# A nanobody against an actinomycete carrier domain

The starting design is a 122-residue nanobody that lies across a largely helical face of a carrier domain-containing protein from Actinomycetes. Every structure and binding outcome here comes from computation, not experiment.

Target sequence: MSAPVASAAAVTVADRVRVALRLQFGALVDPVGADDLLSDALGDRYDSLAALECVCRIESTFGIEVDFVEHDIRHHFSTLRLIAEFVAERLEDLAVLGGATDS

Starting nanobody: QVQLVESGGGLVQAGGSLRLSCAASGSLDGLLMMGWYRQAPGKQRELVAVIFIDGDLRYADSVEGRSTISSDNAKNTVYLQLSSLKPEDTAVYYCNAAVEDPSTPFGFRRYWGQGTQVTVSS

Computed backbone of the complex, before any changes:
């Protein structure tokens, strides 16, 4: 059974992720498909500093910490869909644990 | 390799102010960002304020308007001025730095300080 990873909460997260990236990259994000590689779609605009700013923007938008040691950030931040799935999983983990931190 | 040394934490009354400092040393070529995260008991560590090498800033909503991050680039030091402190600001405040590291995905690595306790009494 291949249930969609995106529940209603994950769909809402996906919209917020796109808004967050649009605040950073502007209209360049509008044609980017959910499964397009951000490095290909944004090209030179997606350098190391921009990727870090994206991570910090996601952290502040959703109230999470992205732990570079624990998670393969290259994979999780490679597409809009994968960012949304990562965020949704982190938020579900917080809800199950009653909002406790995982650090 | 980067070392981060925090100072300025302590006990303060609600409504009061504190200034936190973090000095970075070591292999700082490629420094991209410095700033502050905090972890309250039983909560996830969260971004408080960061300053990027291009001068851009990011604040958590919970401290915007009550905090100011600034830097002294000659000393590789960042400061966090906290004012109008509330008991819910009680946490360990960690300095964080991100440095370019071509051996990692997207080419950066984070470093953390040991943390400094801020306790806000009512």
């Amino acid at each position: 059974m291949s249930a969609p990873v995106a529940s209603a909460a994950a769909v809402t997260v996906a919209d917020r992720v796109r808004v967050a990236l649009r605040l950073q990259f502007g209209a360049l994000v509008d044609p980017v498909g959910a499964d397009d590689l951000l490095s290909d779609a944004l090209g030179d605009r997606y350098d190391s500093l921009a990727a870090l700013e994206c991570v910090c923007r996601i952290e502040s938008t959703f109230g999470i910490e992205v732990d570079f040691v624990e998670h393969d950030i290259r994979h999780h931040f490679s597409t809009l869909r994968l960012i949304a799935e990562f965020v949704a999983e982190r938020l579900e983990d917080l809800a199950v644990l009653g909002g406790a931190t995982d650090s | 390799q980067v070392q981060l040394v925090e100072s300025g934490g302590g006990l303060v009354q609600a409504g009061g102010s504190l200034r936190l400092s973090c000095a970075a040393s070591g292999s700082l070529d490629g420094l991209l960002m410095m700033g502050w995260y905090r972890q309250a008991p039983g909560k996830q560590r969260e971004l408080v304020a960061v300053i990027f090498i291009d001068g851009d800033l990011r604040y958590a909503d919970s401290v915007e308007g009550r905090s100011t991050i600034s830097s002294d680039n000659a000393k590789n030091t960042v400061y966090l001025q906290l004012s109008s402190l509330k008991p819910e600001d009680t946490a360990v405040y960690y300095c964080n730095a991100a440095v370019e590291d071509p051996s990692t995905p997207f080419g950066f690595r984070r470093y953390w300080g040991q943390g400094t306790q801020v306790t806000v009494s009512s």

Residues are numbered sequentially along each chain, not by an antibody scheme. The binder's CDR1 and CDR2 cover a helix carrying target L49, L52, E53 and C56, with binder F52 touching all four. From CDR3, F106 reaches target A51, I73, R74 and F77, while F108 rests on target L52 and F68. Binder Y37 hydrogen-bonds to target E59, and binder R110 and R45 form salt bridges with target E59 and E65, respectively. This design is the first running best.

## F108W

At first look, F108W seems neutral for predicted binding. The tryptophan keeps this CDR3 position's contacts with target L52 and F68 and extends to S48 and A51. There is evidently room for a larger ring, but the extra contact brings no clear benefit, and F108 stays.

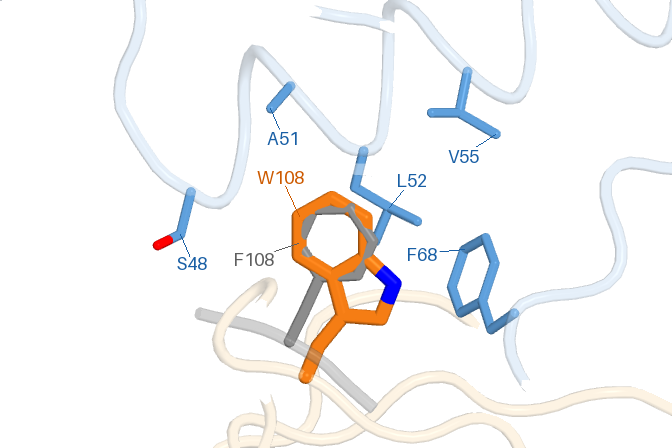
F108W beside target S48, A51, L52, V55 and F68, with the old side chain gray, the new one orange and target residues blue. Here and below, any dashes link polar atoms that lie close in one sampled model; the discussion ignores those that don't recur across predictions.

## F52N

With F52N, the binder is predicted to hold the target less tightly. The CDR2 phenylalanine spans target L49, L52, E53 and C56, whereas asparagine only grazes E53. Binder M33 picks up contacts with target E53 and C56, but binder I53 loses target L49. A small polar amide probably cannot cover this mostly nonpolar patch.

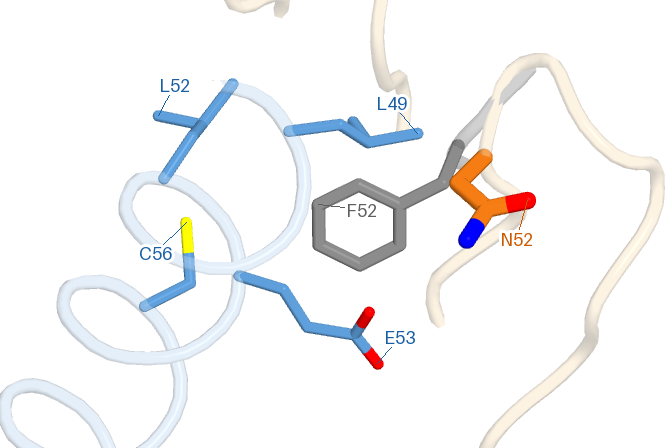
F52N with target L49, L52, E53 and C56.

## F106H

In predicted binding, F106H is neither a gain nor a loss against the running best. Histidine gives up the phenylalanine's packing on target A51, I73 and F77, lies against F68 and D72, and hydrogen-bonds with the F68 backbone and R74. Polar contacts seem to make up for the lost packing. The substitution is not kept.

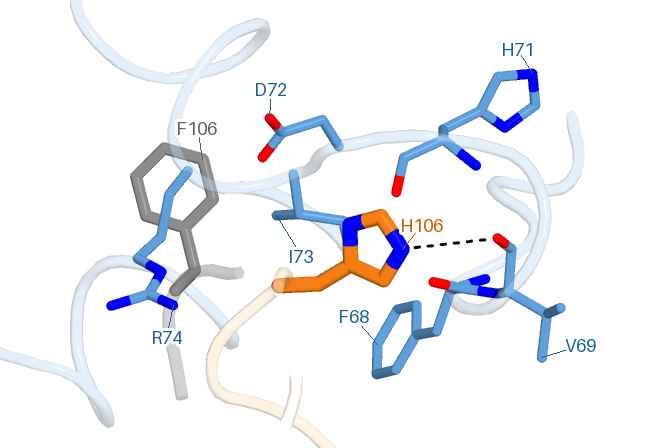
F106H near target F68, H71, D72, I73 and R74, with the old binder superposed on the new pose.

## F52L

F52L makes the binder a poorer partner in the prediction. Leucine still touches target L49 and E53 but misses L52 and C56, although binder V50 now meets C56. Being hydrophobic is apparently not enough here, and the ring's reach and flat face probably matter too.

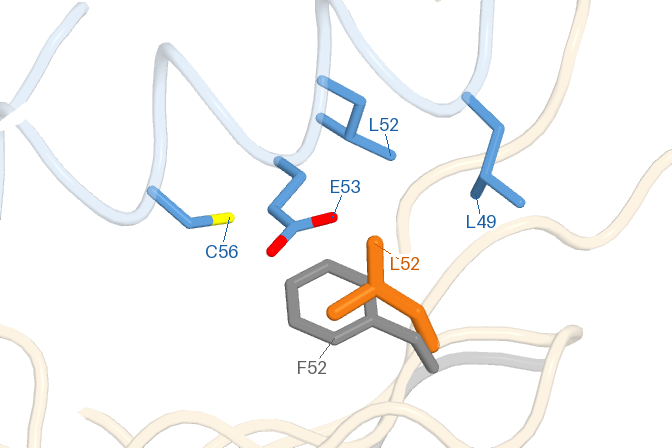
F52L with target L49, L52, E53 and C56.

## F52H

F52H appears strongly detrimental to predicted binding. The complex no longer settles into a reliable arrangement, so there are no new contacts to interpret. Histidine is smaller and more polar than phenylalanine, and may be a poor cover for the target's leucines.

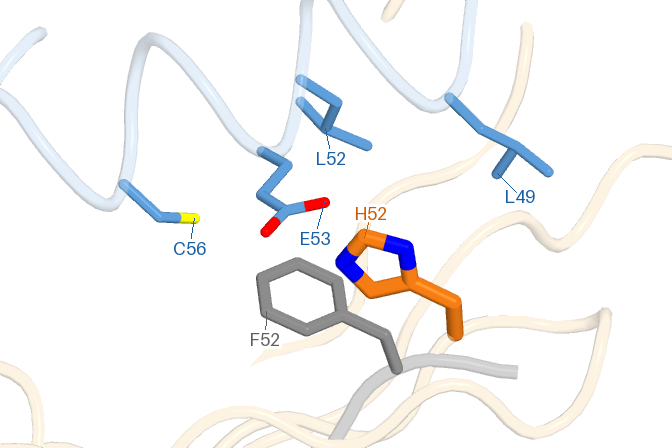
F52H with target L49, L52, E53 and C56.

## F106D

What F106D does is reduce predicted binding. Aspartate retains contact with target I73 and hydrogen-bonds to the R74 backbone, but loses A51 and F77 and brings a negative charge close to target D72. Since histidine is tolerated here, that repulsion is a likelier culprit than polarity alone.

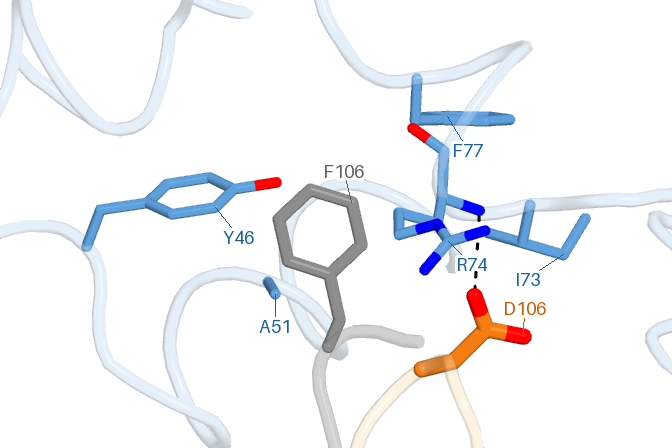
F106D with target Y46, A51, I73, R74 and F77.

## F52Y and D54G

Together, F52Y and D54G seem to hurt predicted binding. Tyrosine keeps target L49, E53 and C56 but loses L52. Glycine removes a charge near target E53, yet also gives up the aspartate's packing on L49. Either loss could matter, and this variant cannot separate them. Neither substitution is kept.

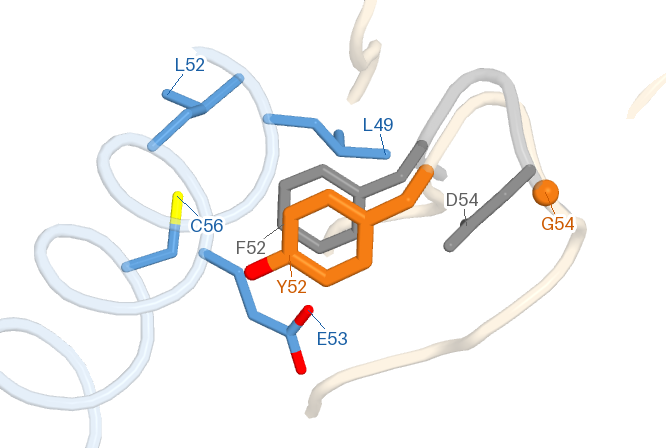
F52Y and D54G with target L49, L52, E53 and C56.

## P105E

With P105E, the binder is expected to hold the target about as tightly as before. The CDR3 proline just brushes target R74, while glutamate packs against it and forms a salt bridge. Water competes well for such charges, and losing proline may loosen the loop, which could explain the lack of gain. P105 stays.

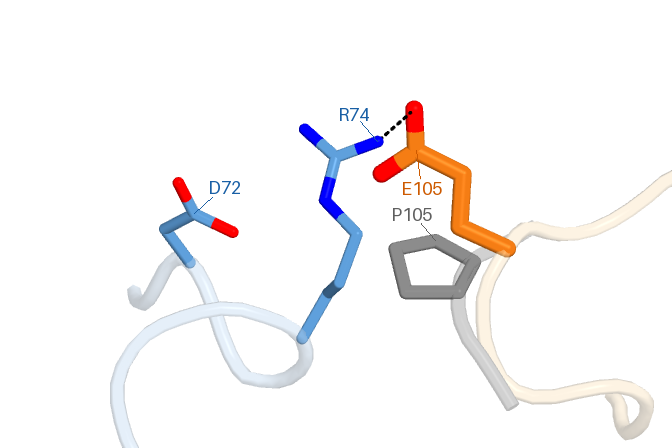
P105E with target D72 and R74.

## V99I

V99I leaves predicted binding level with the running best. Neither valine nor isoleucine makes lasting contact with the target from this CDR3 position, so the added methyl group has little to offer the interface. V99 stays.

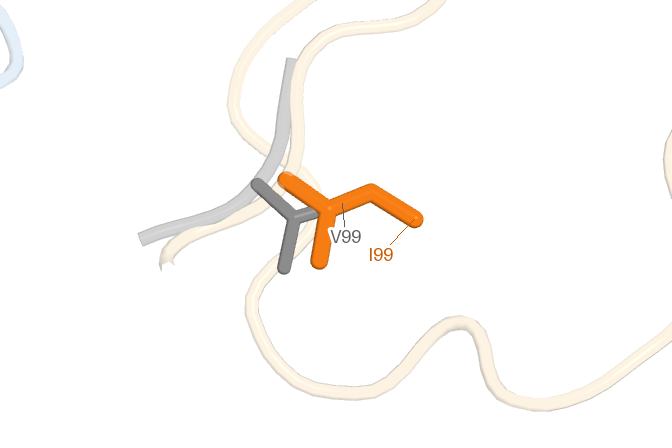
V99I, with no target residue near enough to be drawn.

## E100Y

E100Y makes no real difference to computed binding. Both glutamate and tyrosine lie against target S48, and the ring finds no further partner. This CDR3 position seems fairly indifferent to charge or aromatic character, and E100 stays.

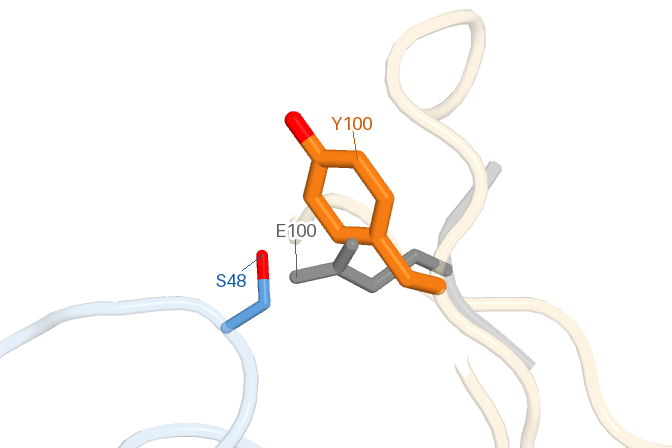
E100Y with target S48.

## F52D

F52D appears severely detrimental to modelled binding. As with histidine, no trustworthy binding arrangement emerges. Aspartate would strip the cover from target L49, L52 and C56 and put a negative charge beside E53, a plausible double penalty.

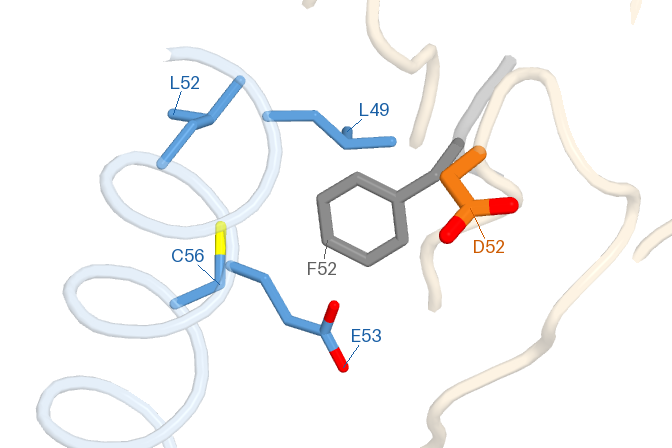
F52D with target L49, L52, E53 and C56.

## A98F

A98F lowers predicted binding. The CDR3 alanine touches target L52, and phenylalanine keeps that contact and adds F68, while binder R58 loses its packing on target S60. The contacts do not clearly explain the decline. The ring may crowd an area that binder F108 already occupies.

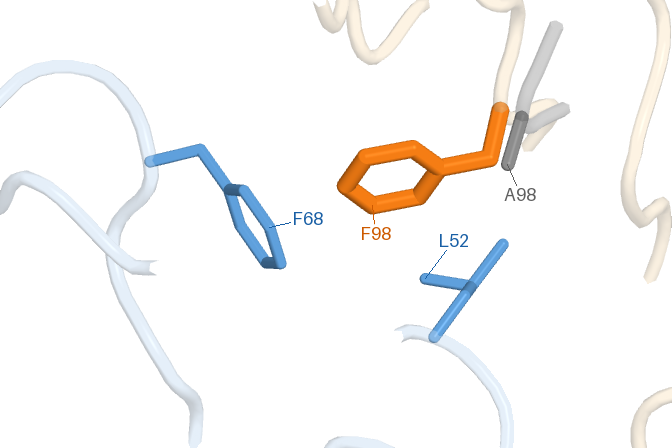
A98F with target L52 and F68.

## F106N

F106N seems to help predicted binding. Asparagine keeps contact with target I73 and trades the ring's other packing for hydrogen bonds to the backbone of F68, H71, I73 and R74. Its neutral amide can both donate and accept hydrogen bonds, which probably suits this stretch of main chain without the repulsion aspartate meets at target D72. This variant becomes the running best.

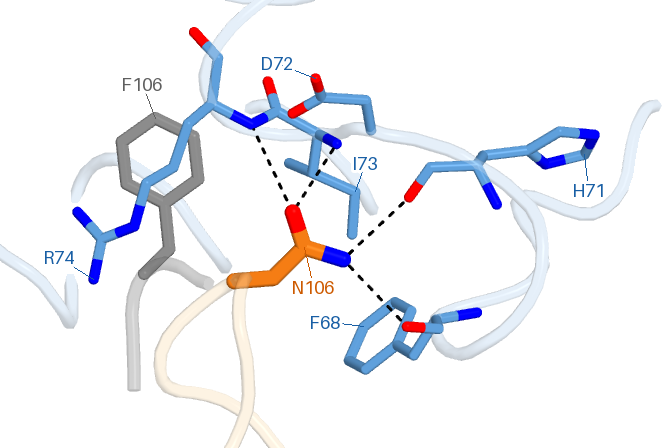
F106N near target F68, H71, D72, I73 and R74, with the old binder superposed on the new pose.

## R58L

With R58L added, the binder is predicted to grip the target more tightly. The CDR2 arginine packs on target C56 and R57, but holds its positive charge close to that of R57. Leucine keeps both contacts without the charge, so relief of repulsion is the likely reason. The running best now carries F106N and R58L.

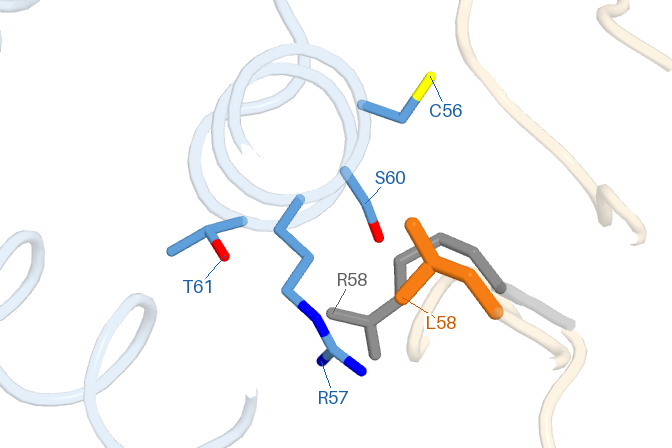
R58L with target C56, R57, S60 and T61.

## D56N

For predicted binding, D56N is neither a step forward nor a step back. In CDR2, asparagine replaces an unfavorable approach to target E53 with a hydrogen bond. The chemistry looks better, but removing a like charge evidently does not always pay, and the contacts do not say why. D56 stays.

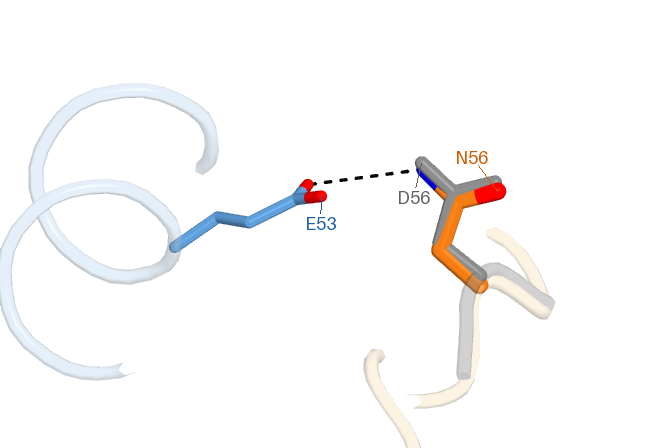
D56N with target E53.

## D101N and N106F

D101N and N106F together make the binder a better partner in the prediction. Position 101 in CDR3 has no persistent target contact as either residue. The restored F106 gives up the asparagine's backbone hydrogen bonds and packs on target Y46, D47, S48, A51 and R74, a different seat from its original one. Binder F108 also gains target I73, and binder R110 hydrogen-bonds to the target V66 backbone.

Removing the charge at 101 may let the loop settle differently, but neither substitution is tried alone on this background, so the credit belongs to the pair. Both enter the running best, alongside R58L.

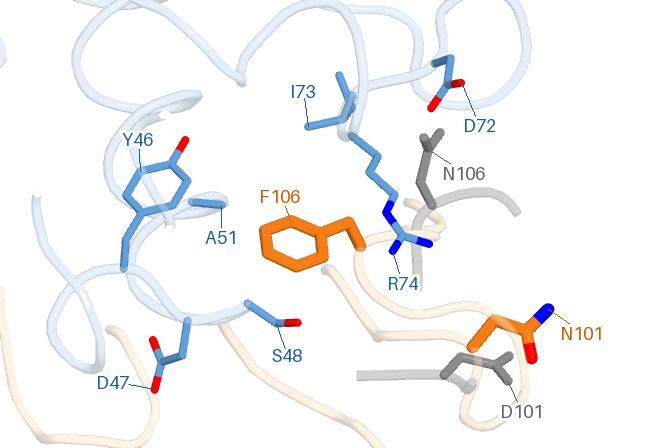
D101N and N106F with target Y46, D47, S48, A51, D72, I73 and R74.

## R109S

R109S sharply reduces predicted binding. The CDR3 arginine only skims target F68, and serine makes no lasting contact, so little is lost directly. However, binder F106 leaves target D47, S48 and A51 for F68, H71 and D72. This suggests that R109 helps hold the loop in position, and it stays.

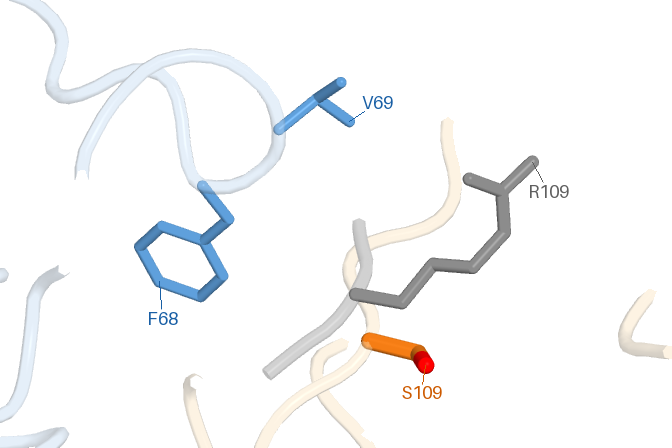
R109S with target F68 and V69.

## The final design

The best design overall carries R58L and D101N, with position 106 back at phenylalanine. It is predicted to bind far better than the starting design, and its interface is modelled with confidence.

Final nanobody: QVQLVESGGGLVQAGGSLRLSCAASGSLDGLLMMGWYRQAPGKQRELVAVIFIDGDLLYADSVEGRSTISSDNAKNTVYLQLSSLKPEDTAVYYCNAAVENPSTPFGFRRYWGQGTQVTVSS

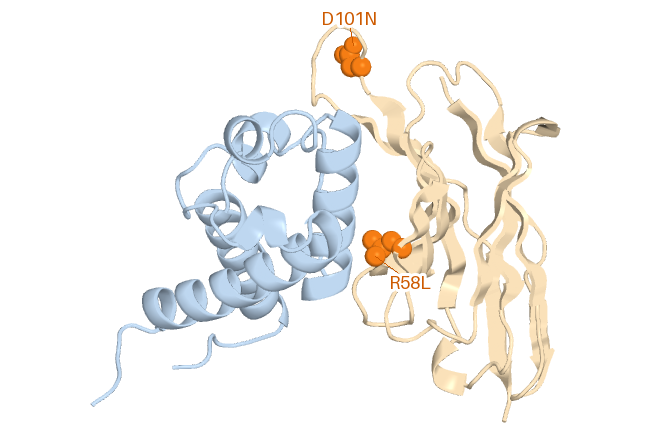
The whole final complex, with the target pale blue, the binder pale orange and the side chains that differ from the start as orange spheres.

## What this target wants

The predictions favor hydrophobic cover on the target helix bearing L49, L52 and C56. Phenylalanine is the preferred residue at binder position 52: leucine and asparagine do worse, histidine and aspartate far worse, and tyrosine does worse when paired with D54G. At binder 58, they favor leucine over a positive charge facing target R57.

In CDR3, they accept phenylalanine or tryptophan at 108, over target L52 and F68, and prefer alanine to a bulky ring at 98. Position 106 has two favorable arrangements: asparagine bonding to the target backbone from F68 to R74, or, in the best design, phenylalanine against target Y46 to A51 and R74, accompanied by binder N101. Aspartate there, near target D72, is best avoided.

The modelled interface also keeps binder Y37 and R110 on target E59, and binder R45 on target E65, though none of the three is varied. Finally, the predictions favor retaining binder R109 despite its slight contact, and give no clear reward for the added salt bridge at 105 or hydrogen bond at 56.